Interviewer: The target is the putative ATP-dependent zinc protease domain-containing protein.

Target sequence: MNKKEIVGLVEKIKIIGQKEIETYALFDSGARSTSVDTRLAAKARLGPIIKTTRIKNPSLKSETRRPVVKAKIQILNRTFDTEVNIQDRSHMSFPVIVGRNILRGNFIIDPYKNHKLYKKMKK

Starting binder: NLSEEEIKLAYIVHAILHELLDEGKLSERDRKAIEKLIELMRKTTLSPDELERAMRKFGFSEELIEEVKRRAKAKQ

The predicted pose of the binder on its target:
Amino acid sequence: MNKKEIVGLVEKIKIIGQKEIETYALFDSGARSTSVDTRLAAKARLGPIIKTTRIKNPSLKSETRRPVVKAKIQILNRTFDTEVNIQDRSHMSFPVIVGRNILRGNFIIDPYKNHKLYKKMKK
Amino acid sequence: NLSEEEIKLAYIVHAILHELLDEGKLSERDRKAIEKLIELMRKTTLSPDELERAMRKFGFSEELIEEVKRRAKAKQ
């Protein structure tokens, strides 16, 4: 039986494409999927684009399409072969969102873990 | 090897191609040409020069190529 590991709201992760990039991710149970900032995806040389996904924006009552690439994401002691969507997050506090596609069955979020780092990165 | 900026442009162009399909204003010929390019992009990341050559090979009109370029510049 696989045990769930505990993560904070933020953790340092590795994004592994043709290059390996260390960054920080927000662990967000409200997000269905995992998103990576465009510049960070390019730095890791993620690609090729395998499909798009539609993302609804409830605030704007609209849909956008985001490119999807394969990526390996290392979180704590585990590496996940997964798909990520690419989004411009240059004006947001966190360059990566880890969503339920990774969280479900694998992690429990403890909001107190790393809370000082979370507050420091959050604007 | 592609630069980071060239890889970013490929992400941007891919999104634009799907936006154009979603808008539903394309002729059948233009829609099929875009779908051919999208299929090629699933196999490999293309440089900007390779993207433009592929657009011409698959039959993009000059107007469509310029529209893709215009939208790409606006997103950078």
């Amino acid at each position: 039986m696989n045990k769930k590991e505990i993560v904070g709201l933020v953790e340092k992760i590795k994004i592994i494409g043709q290059k390996e990039i260390e960054t920080y991710a927000l662990f967000d149970s409200g997000a269905r999927s995992t998103s990576v900032d465009t510049r960070l995806a390019a730095k890791a040389r993620l690609g090729p684009i395998i499909k798009t996904t539609r993302i609804k924006n409830p605030s704007l009552k609209s849909e956008t399409r985001r490119p999807v690439v394969k990526a390996k994401i290392q979180i704590l002691n585990r590496t996940f072969d997964t798909e990520v969507n690419i989004q411009d997050r240059s004006h947001m506090s966190f360059p990566v969102i880890v969503g339920r596609n990774i969280l479900r069955g694998n992690f429990i979020i403890d909001p107190y873990k790393n809370h000082k780092l979370y507050k420091k990165m959050k604007k | 090897n592609l630069s980071e900026e060239e890889i970013k442009l490929a992400y941007i162009v891919h999104a634009i191609l799907h936006e154009l399909l979603d808008e539903g204003k394309l002729s059948e010929r233009d829609r099929k040409a875009i779908e051919k390019l999208i299929e090629l992009m699933r196999k490999t990341t293309l440089s900007p020069d390779e993207l433009e050559r592929a657009m011409r090979k698959f039959g993009f009109s000059e107007e469509l190529i310029e529209e893709v370029k215009r939208r790409a510049k606006a997103k950078q």

Designer: Every structure and every change in binding here is a prediction, not a measurement.

Interviewer: In the first step, what's E4L likely to do to binding?

Designer: Likely diminish it, going by the prediction. On the binder's first helix, E4 rests against target A42 and K43, and so does the leucine. The contacts don't explain the drop, but losing a negative charge beside a lysine may.

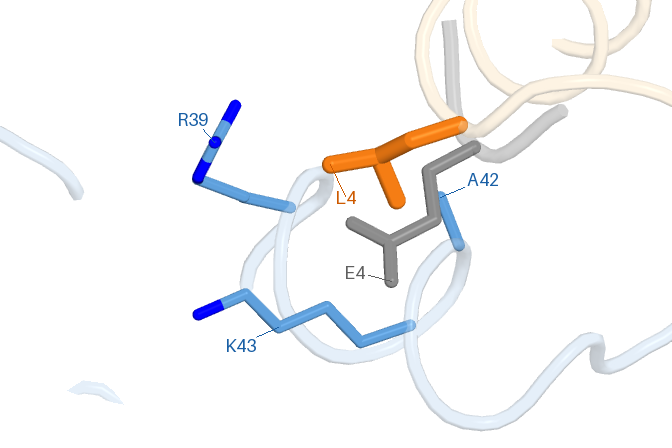
E4L near target R39, A42 and K43, with the old side chain gray, the new one orange and target residues blue. Dashes in these pictures mark polar contacts in a single prediction; the text follows the consensus of the predictions, so the two can differ.

Interviewer: True or false: with I7V, predicted binding falls below that of the starting design.

Designer: False; it is predicted to bind better, and becomes the template for further mutations. I7, on the first helix, touches target A42 and R45, while valine keeps only A42. The shorter side chain may sit more comfortably against the target's helix.

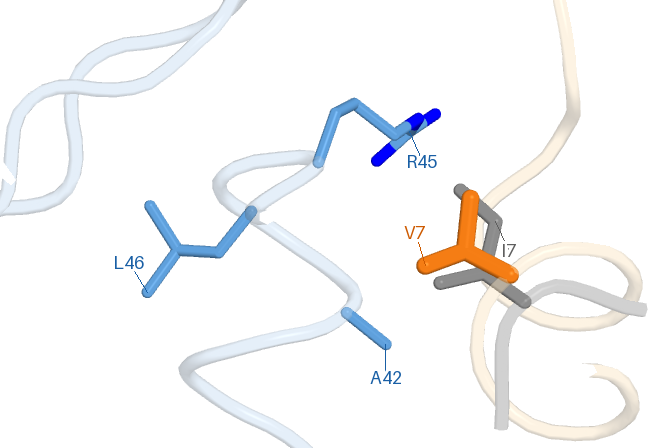
I7V with target A42, R45 and L46.

Interviewer: What does M41W do to affinity for the target?

Designer: Reduces it sharply, in the prediction. Methionine and tryptophan at this second-helix position both just graze target P48 and I49, so the interface offers no explanation. The bulky ring may disturb the binder's own packing.

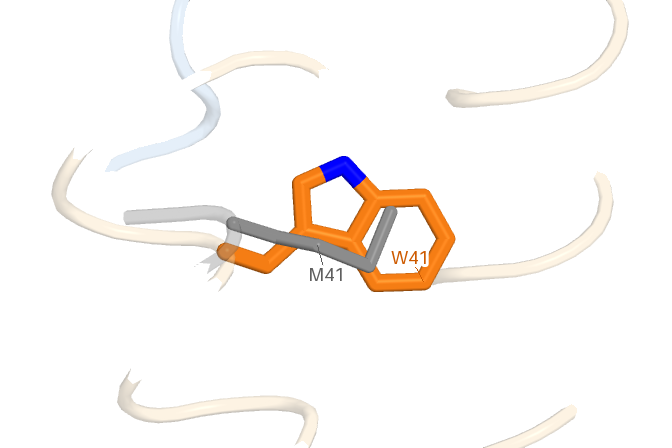
M41W, with no target residue near enough to draw.

Interviewer: What's L2D likely to do?

Designer: It is predicted to weaken binding greatly. L2, in the binder's opening loop, hydrogen-bonds through its backbone to target R45. With aspartate, no reliable bound structure emerges. Perhaps a hydrophobic side chain helps hold that loop in place.

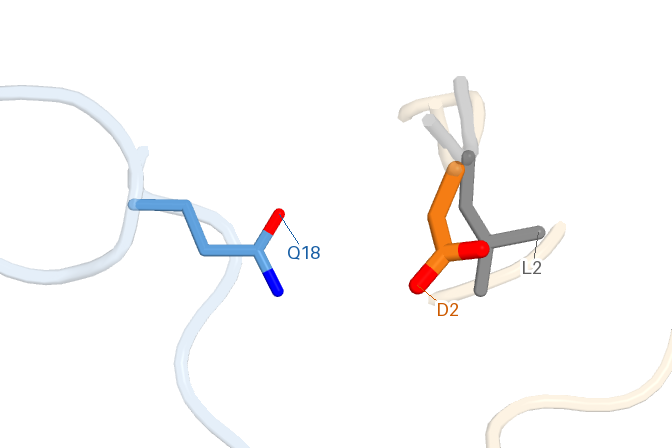
L2D with target Q18.

Interviewer: True or false: E4D/H14Q is predicted to bind less well than the template.

Designer: True, it is expected to bind far less well. In the template, E4 meets target A42 and K43, and H14, further along the first helix, lies against target I49. The variant can't be placed with confidence, and this step can't divide the blame.

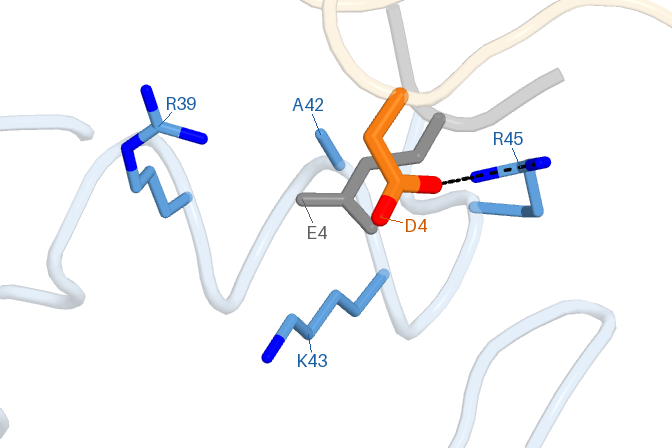
E4D with target R39, A42, K43 and R45.

Interviewer: How does N1R/Y11L affect affinity?

Designer: Predicted affinity drops steeply. Position 1 makes no lasting contact as either residue. Y11, on the first helix, nestles against target A41, A42, I49 and I86 and hydrogen-bonds to the backbone of A41 and L46. Leucine keeps only I49, though binder A15 now touches target P67. Losing the ring and hydroxyl is the probable cause, but neither mutation is tested alone.

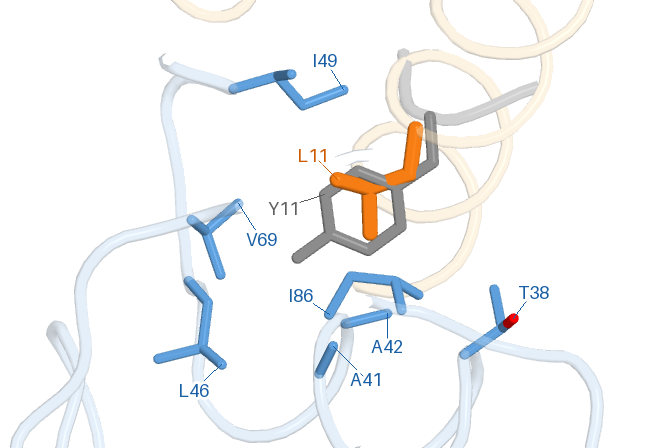
Y11L among target A41, A42, L46, I49 and I86.

Interviewer: What's the likely effect of R42I?

Designer: Predicted binding is much weaker, with no dependable placement on the target. Binder R42 reaches from the second helix to lie against target I50 and hydrogen-bond to its backbone. Isoleucine is shorter, and its side chain can't make that bond.

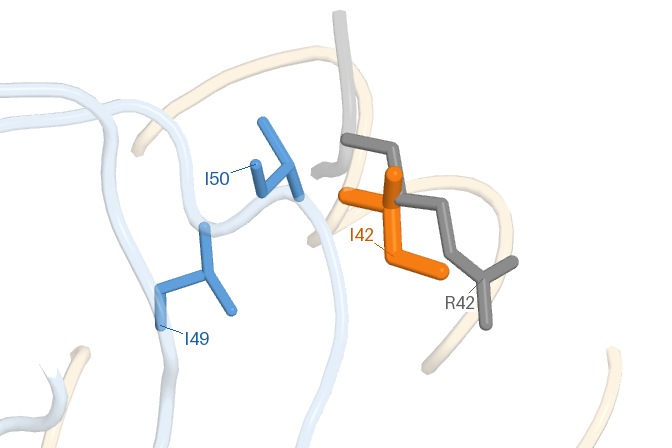
R42I with target I49 and I50.

Interviewer: True or false: with L2M, the binder is expected to lose ground to the template.

Designer: False; it is predicted to bind about as well, and the template stays. The backbone hydrogen bond to target R45 survives. Methionine is tolerated where aspartate isn't, which fits a preference for a hydrophobic residue here.

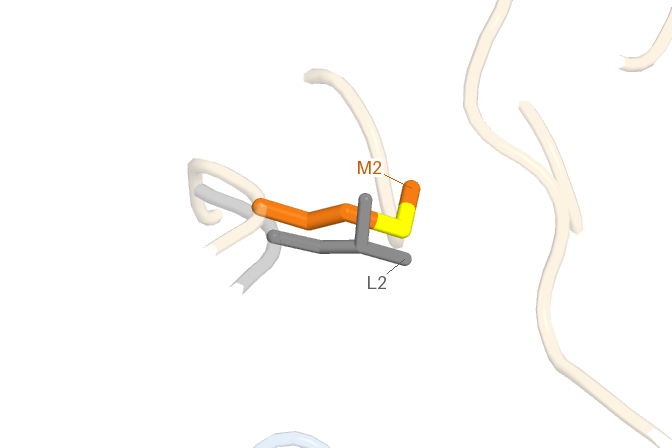
L2M, with no target residue close enough to show.

Interviewer: What does E4D do to affinity on its own?

Designer: Lowers it greatly, as modelled. Aspartate keeps target K43 and gains a salt bridge with R45, but leaves A42, while binder R42 loses its packing against target I50. The shorter acid may pull the binder out of position. This mutation could be enough to explain the E4D/H14Q result, so H14Q's effect remains unknown.

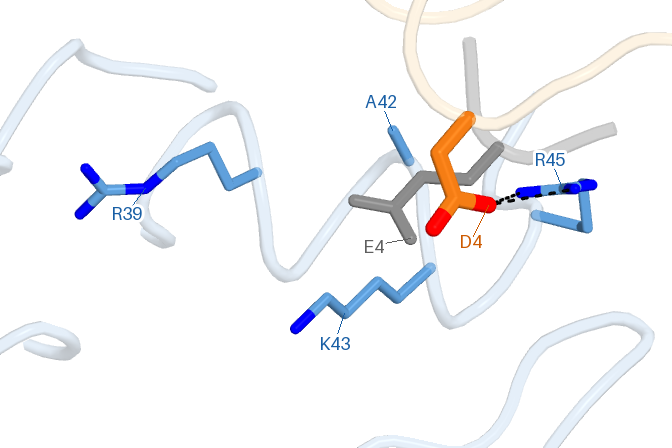
E4D alone, with target R39, A42, K43 and R45.

Interviewer: What's S3D/E4K likely to do to binding?

Designer: It is expected to diminish it severely, and the bound arrangement becomes uncertain. S3, in the opening loop, only brushes target R45. Replacing E4, which contacts target A42 and K43, with lysine puts a positive charge by a positive patch. Repulsion is plausible, but S3D could contribute too.

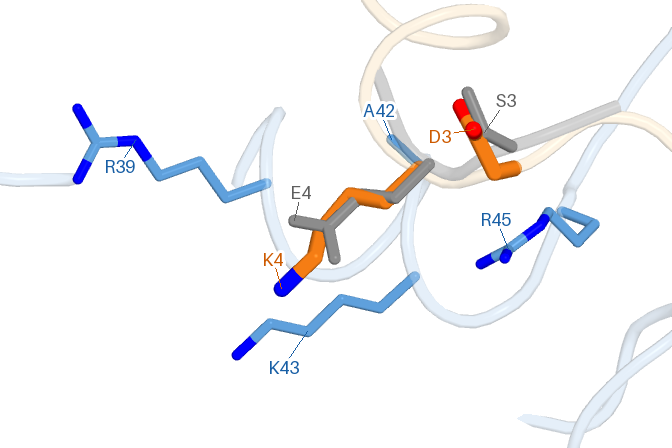
S3D/E4K laid onto the template's pose, with target R39, A42, K43 and R45.

Interviewer: True or false: H18Y lowers predicted binding.

Designer: True, by a wide margin. H18, on the first helix, lies against T52 and R65 on the target's strands. Tyrosine yields no convincing complex, perhaps because its longer side chain doesn't fit there.

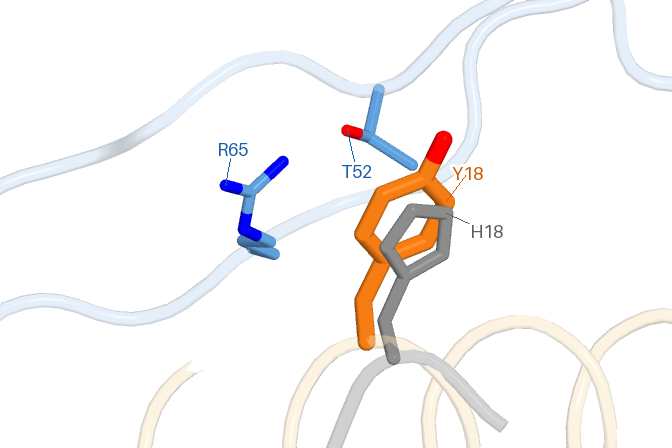
H18Y with target T52 and R65.

Interviewer: What happens to affinity with A10R/D22N?

Designer: Computed affinity falls a long way, and the binder's position is unresolved. Both sites are on the first helix: A10 skims target I49, and D22 forms a salt bridge with target R65. Asparagine gives up that charge pairing, while arginine adds bulk and positive charge. Either or both could be responsible.

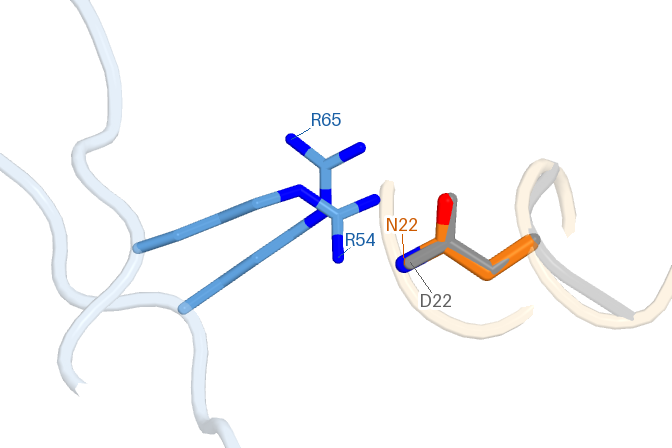
D22N laid onto the template's pose, with target R54 and R65.

Interviewer: What's K8A/L46P likely to do?

Designer: Likely enhance binding, as modelled, and both mutations enter the template. K8, on the first helix, only grazes target T38 and A42, and alanine grazes just A42. Binder position 46, in a loop, has no stable contact either way. Removing a positive charge near target R39 might help, as might stiffening the loop with proline, but neither can be credited alone.

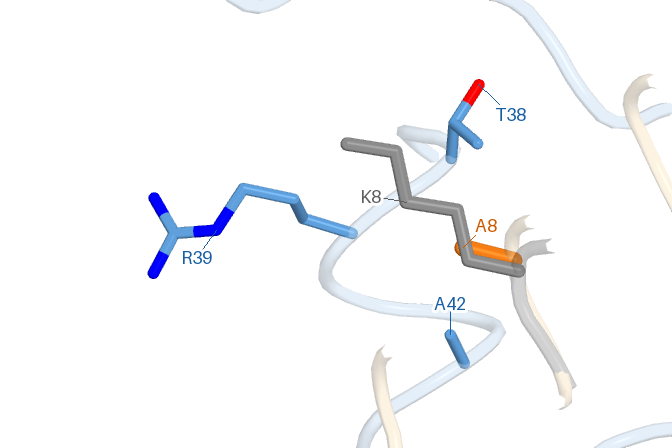
K8A with target T38, R39 and A42.

Interviewer: True or false: with S47A, the binder is predicted to fall short of the template.

Designer: False; it should bind about as well by the prediction, and the template is unchanged. Neither residue at this binder loop position keeps contact with the target, so the serine hydroxyl seems dispensable.

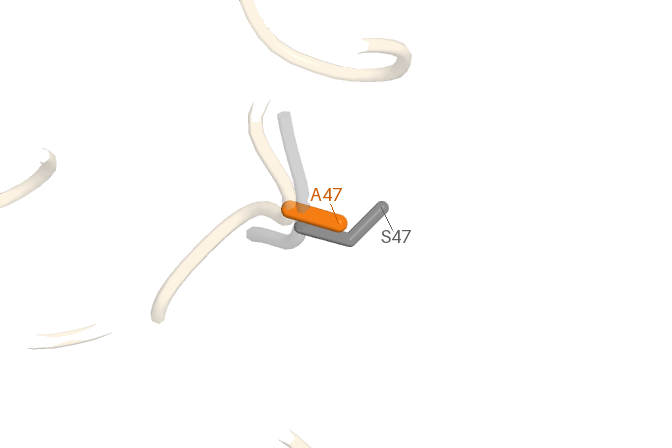
S47A, with no target residue within drawing range.

Interviewer: And what does S3A do to affinity?

Designer: Leaves predicted affinity much as it is, so S3 stays. Serine and alanine both make only glancing contact with target R45, which suggests the hydroxyl adds little.

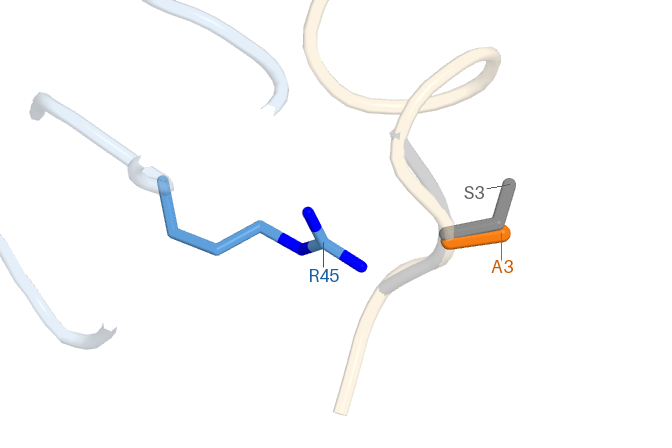
S3A with target R45.

Interviewer: What's Y11W likely to do to binding?

Designer: The prediction has it weakening drastically, with no trustworthy bound structure. Tryptophan may be too large for tyrosine's site among target A41, A42, I49 and I86, and it lacks the hydroxyl that can bond to the backbone of A41 and L46. Together with the leucine variant, this suggests the site needs tyrosine's shape and hydroxyl.

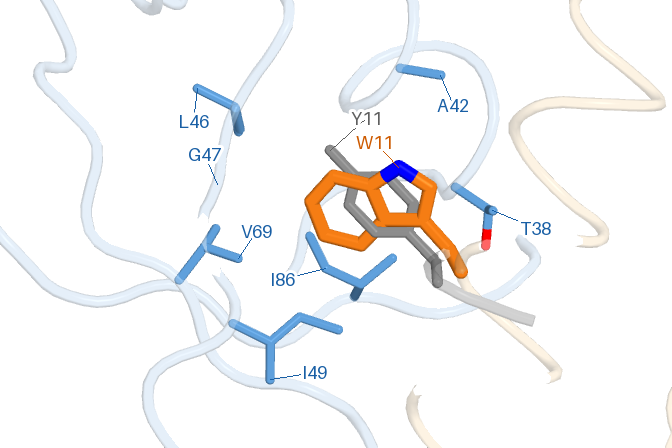
Y11W among target A42, L46, I49 and I86.

Interviewer: True or false: A10I costs the binder some predicted affinity.

Designer: False; modelled binding is about the same, and A10 stays. Isoleucine still only skims target I49, so the extra bulk finds little to hold. Elsewhere, binder D22 gains a salt bridge with target R54 and stops packing against R65, with no clear net effect.

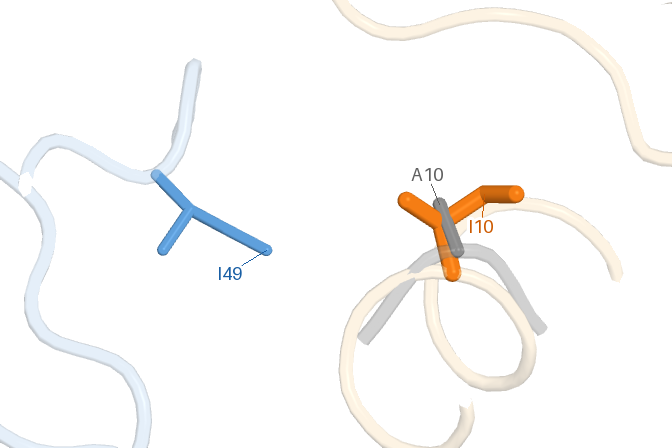
A10I with target I49.

Interviewer: What does A8E do to affinity?

Designer: Raises it, in the prediction, and E8 joins the template. Alanine hardly reaches target A42, whereas glutamate settles against T38, though binder D22 loses its packing against target R65. The new contact may help, and a negative charge may suit nearby target R39, although no salt bridge appears there.

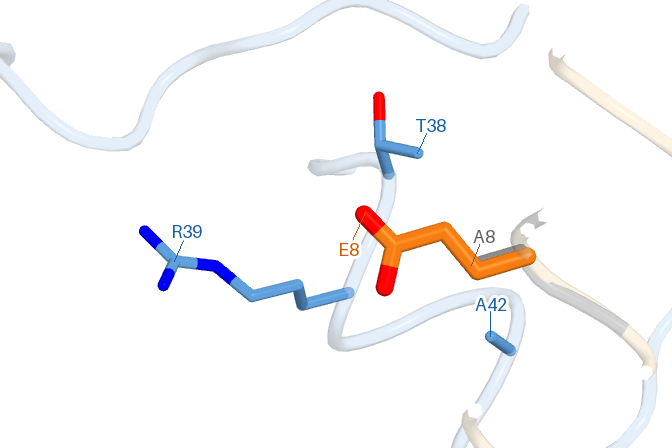
A8E with target T38, R39 and A42.

Interviewer: What's T45H likely to do?

Designer: It is expected to diminish binding greatly. T45, in a binder loop, lightly touches target G47 and P48. Histidine presses against G47, and binder D22 regains its packing against target R65. Those added contacts don't explain the loss, but the ring may crowd the target's loop.

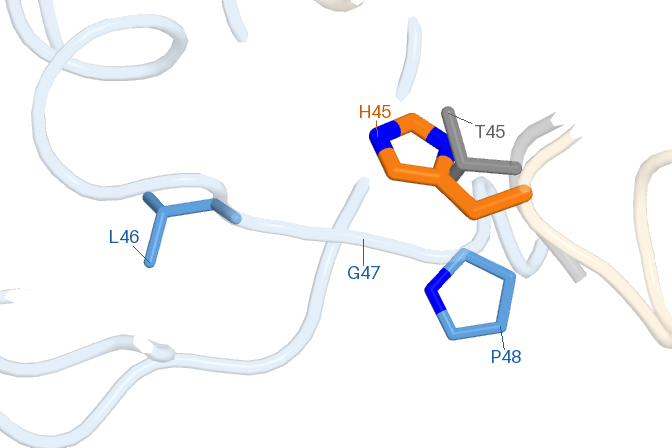
T45H with target L46, G47 and P48.

Interviewer: Which design is best overall?

Designer: The one carrying I7V/K8E/L46P. It is predicted to bind far better than the starting design, and its interface is modelled with confidence.

Final binder: NLSEEEVELAYIVHAILHELLDEGKLSERDRKAIEKLIELMRKTTPSPDELERAMRKFGFSEELIEEVKRRAKAKQ

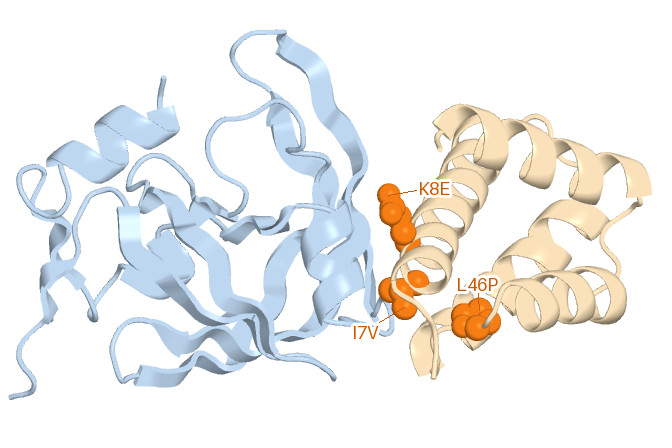
The final complex, with the target pale blue, the binder pale orange and side chains that differ from the start as orange spheres.

Interviewer: So what does this target want from a binder?

Designer: The predictions favor an interface carried by the first helix and centered on Y11, whose ring meets target A41, A42, I49 and I86 and whose hydroxyl can bond to the target's backbone. Along the target's helix, they favor glutamate at binder position 4 by K43, a compact valine at 7 against A42, and glutamate at 8 against T38.

Further along, the best design keeps H14 against target I49, H18 against T52 and R65, and D22 paired with R65, though H14 and D22 are never changed alone. Outside the first helix, the predictions favor arginine at binder position 42 against target I50, and leucine or methionine at 2, whose backbone bonds to target R45. P46 is kept, but its own contribution is unknown.

They disfavor larger rings at binder positions 11, 18, 41 and 45, aspartate at 2, and any of the tested replacements for E4, even one that keeps its charge and adds a salt bridge.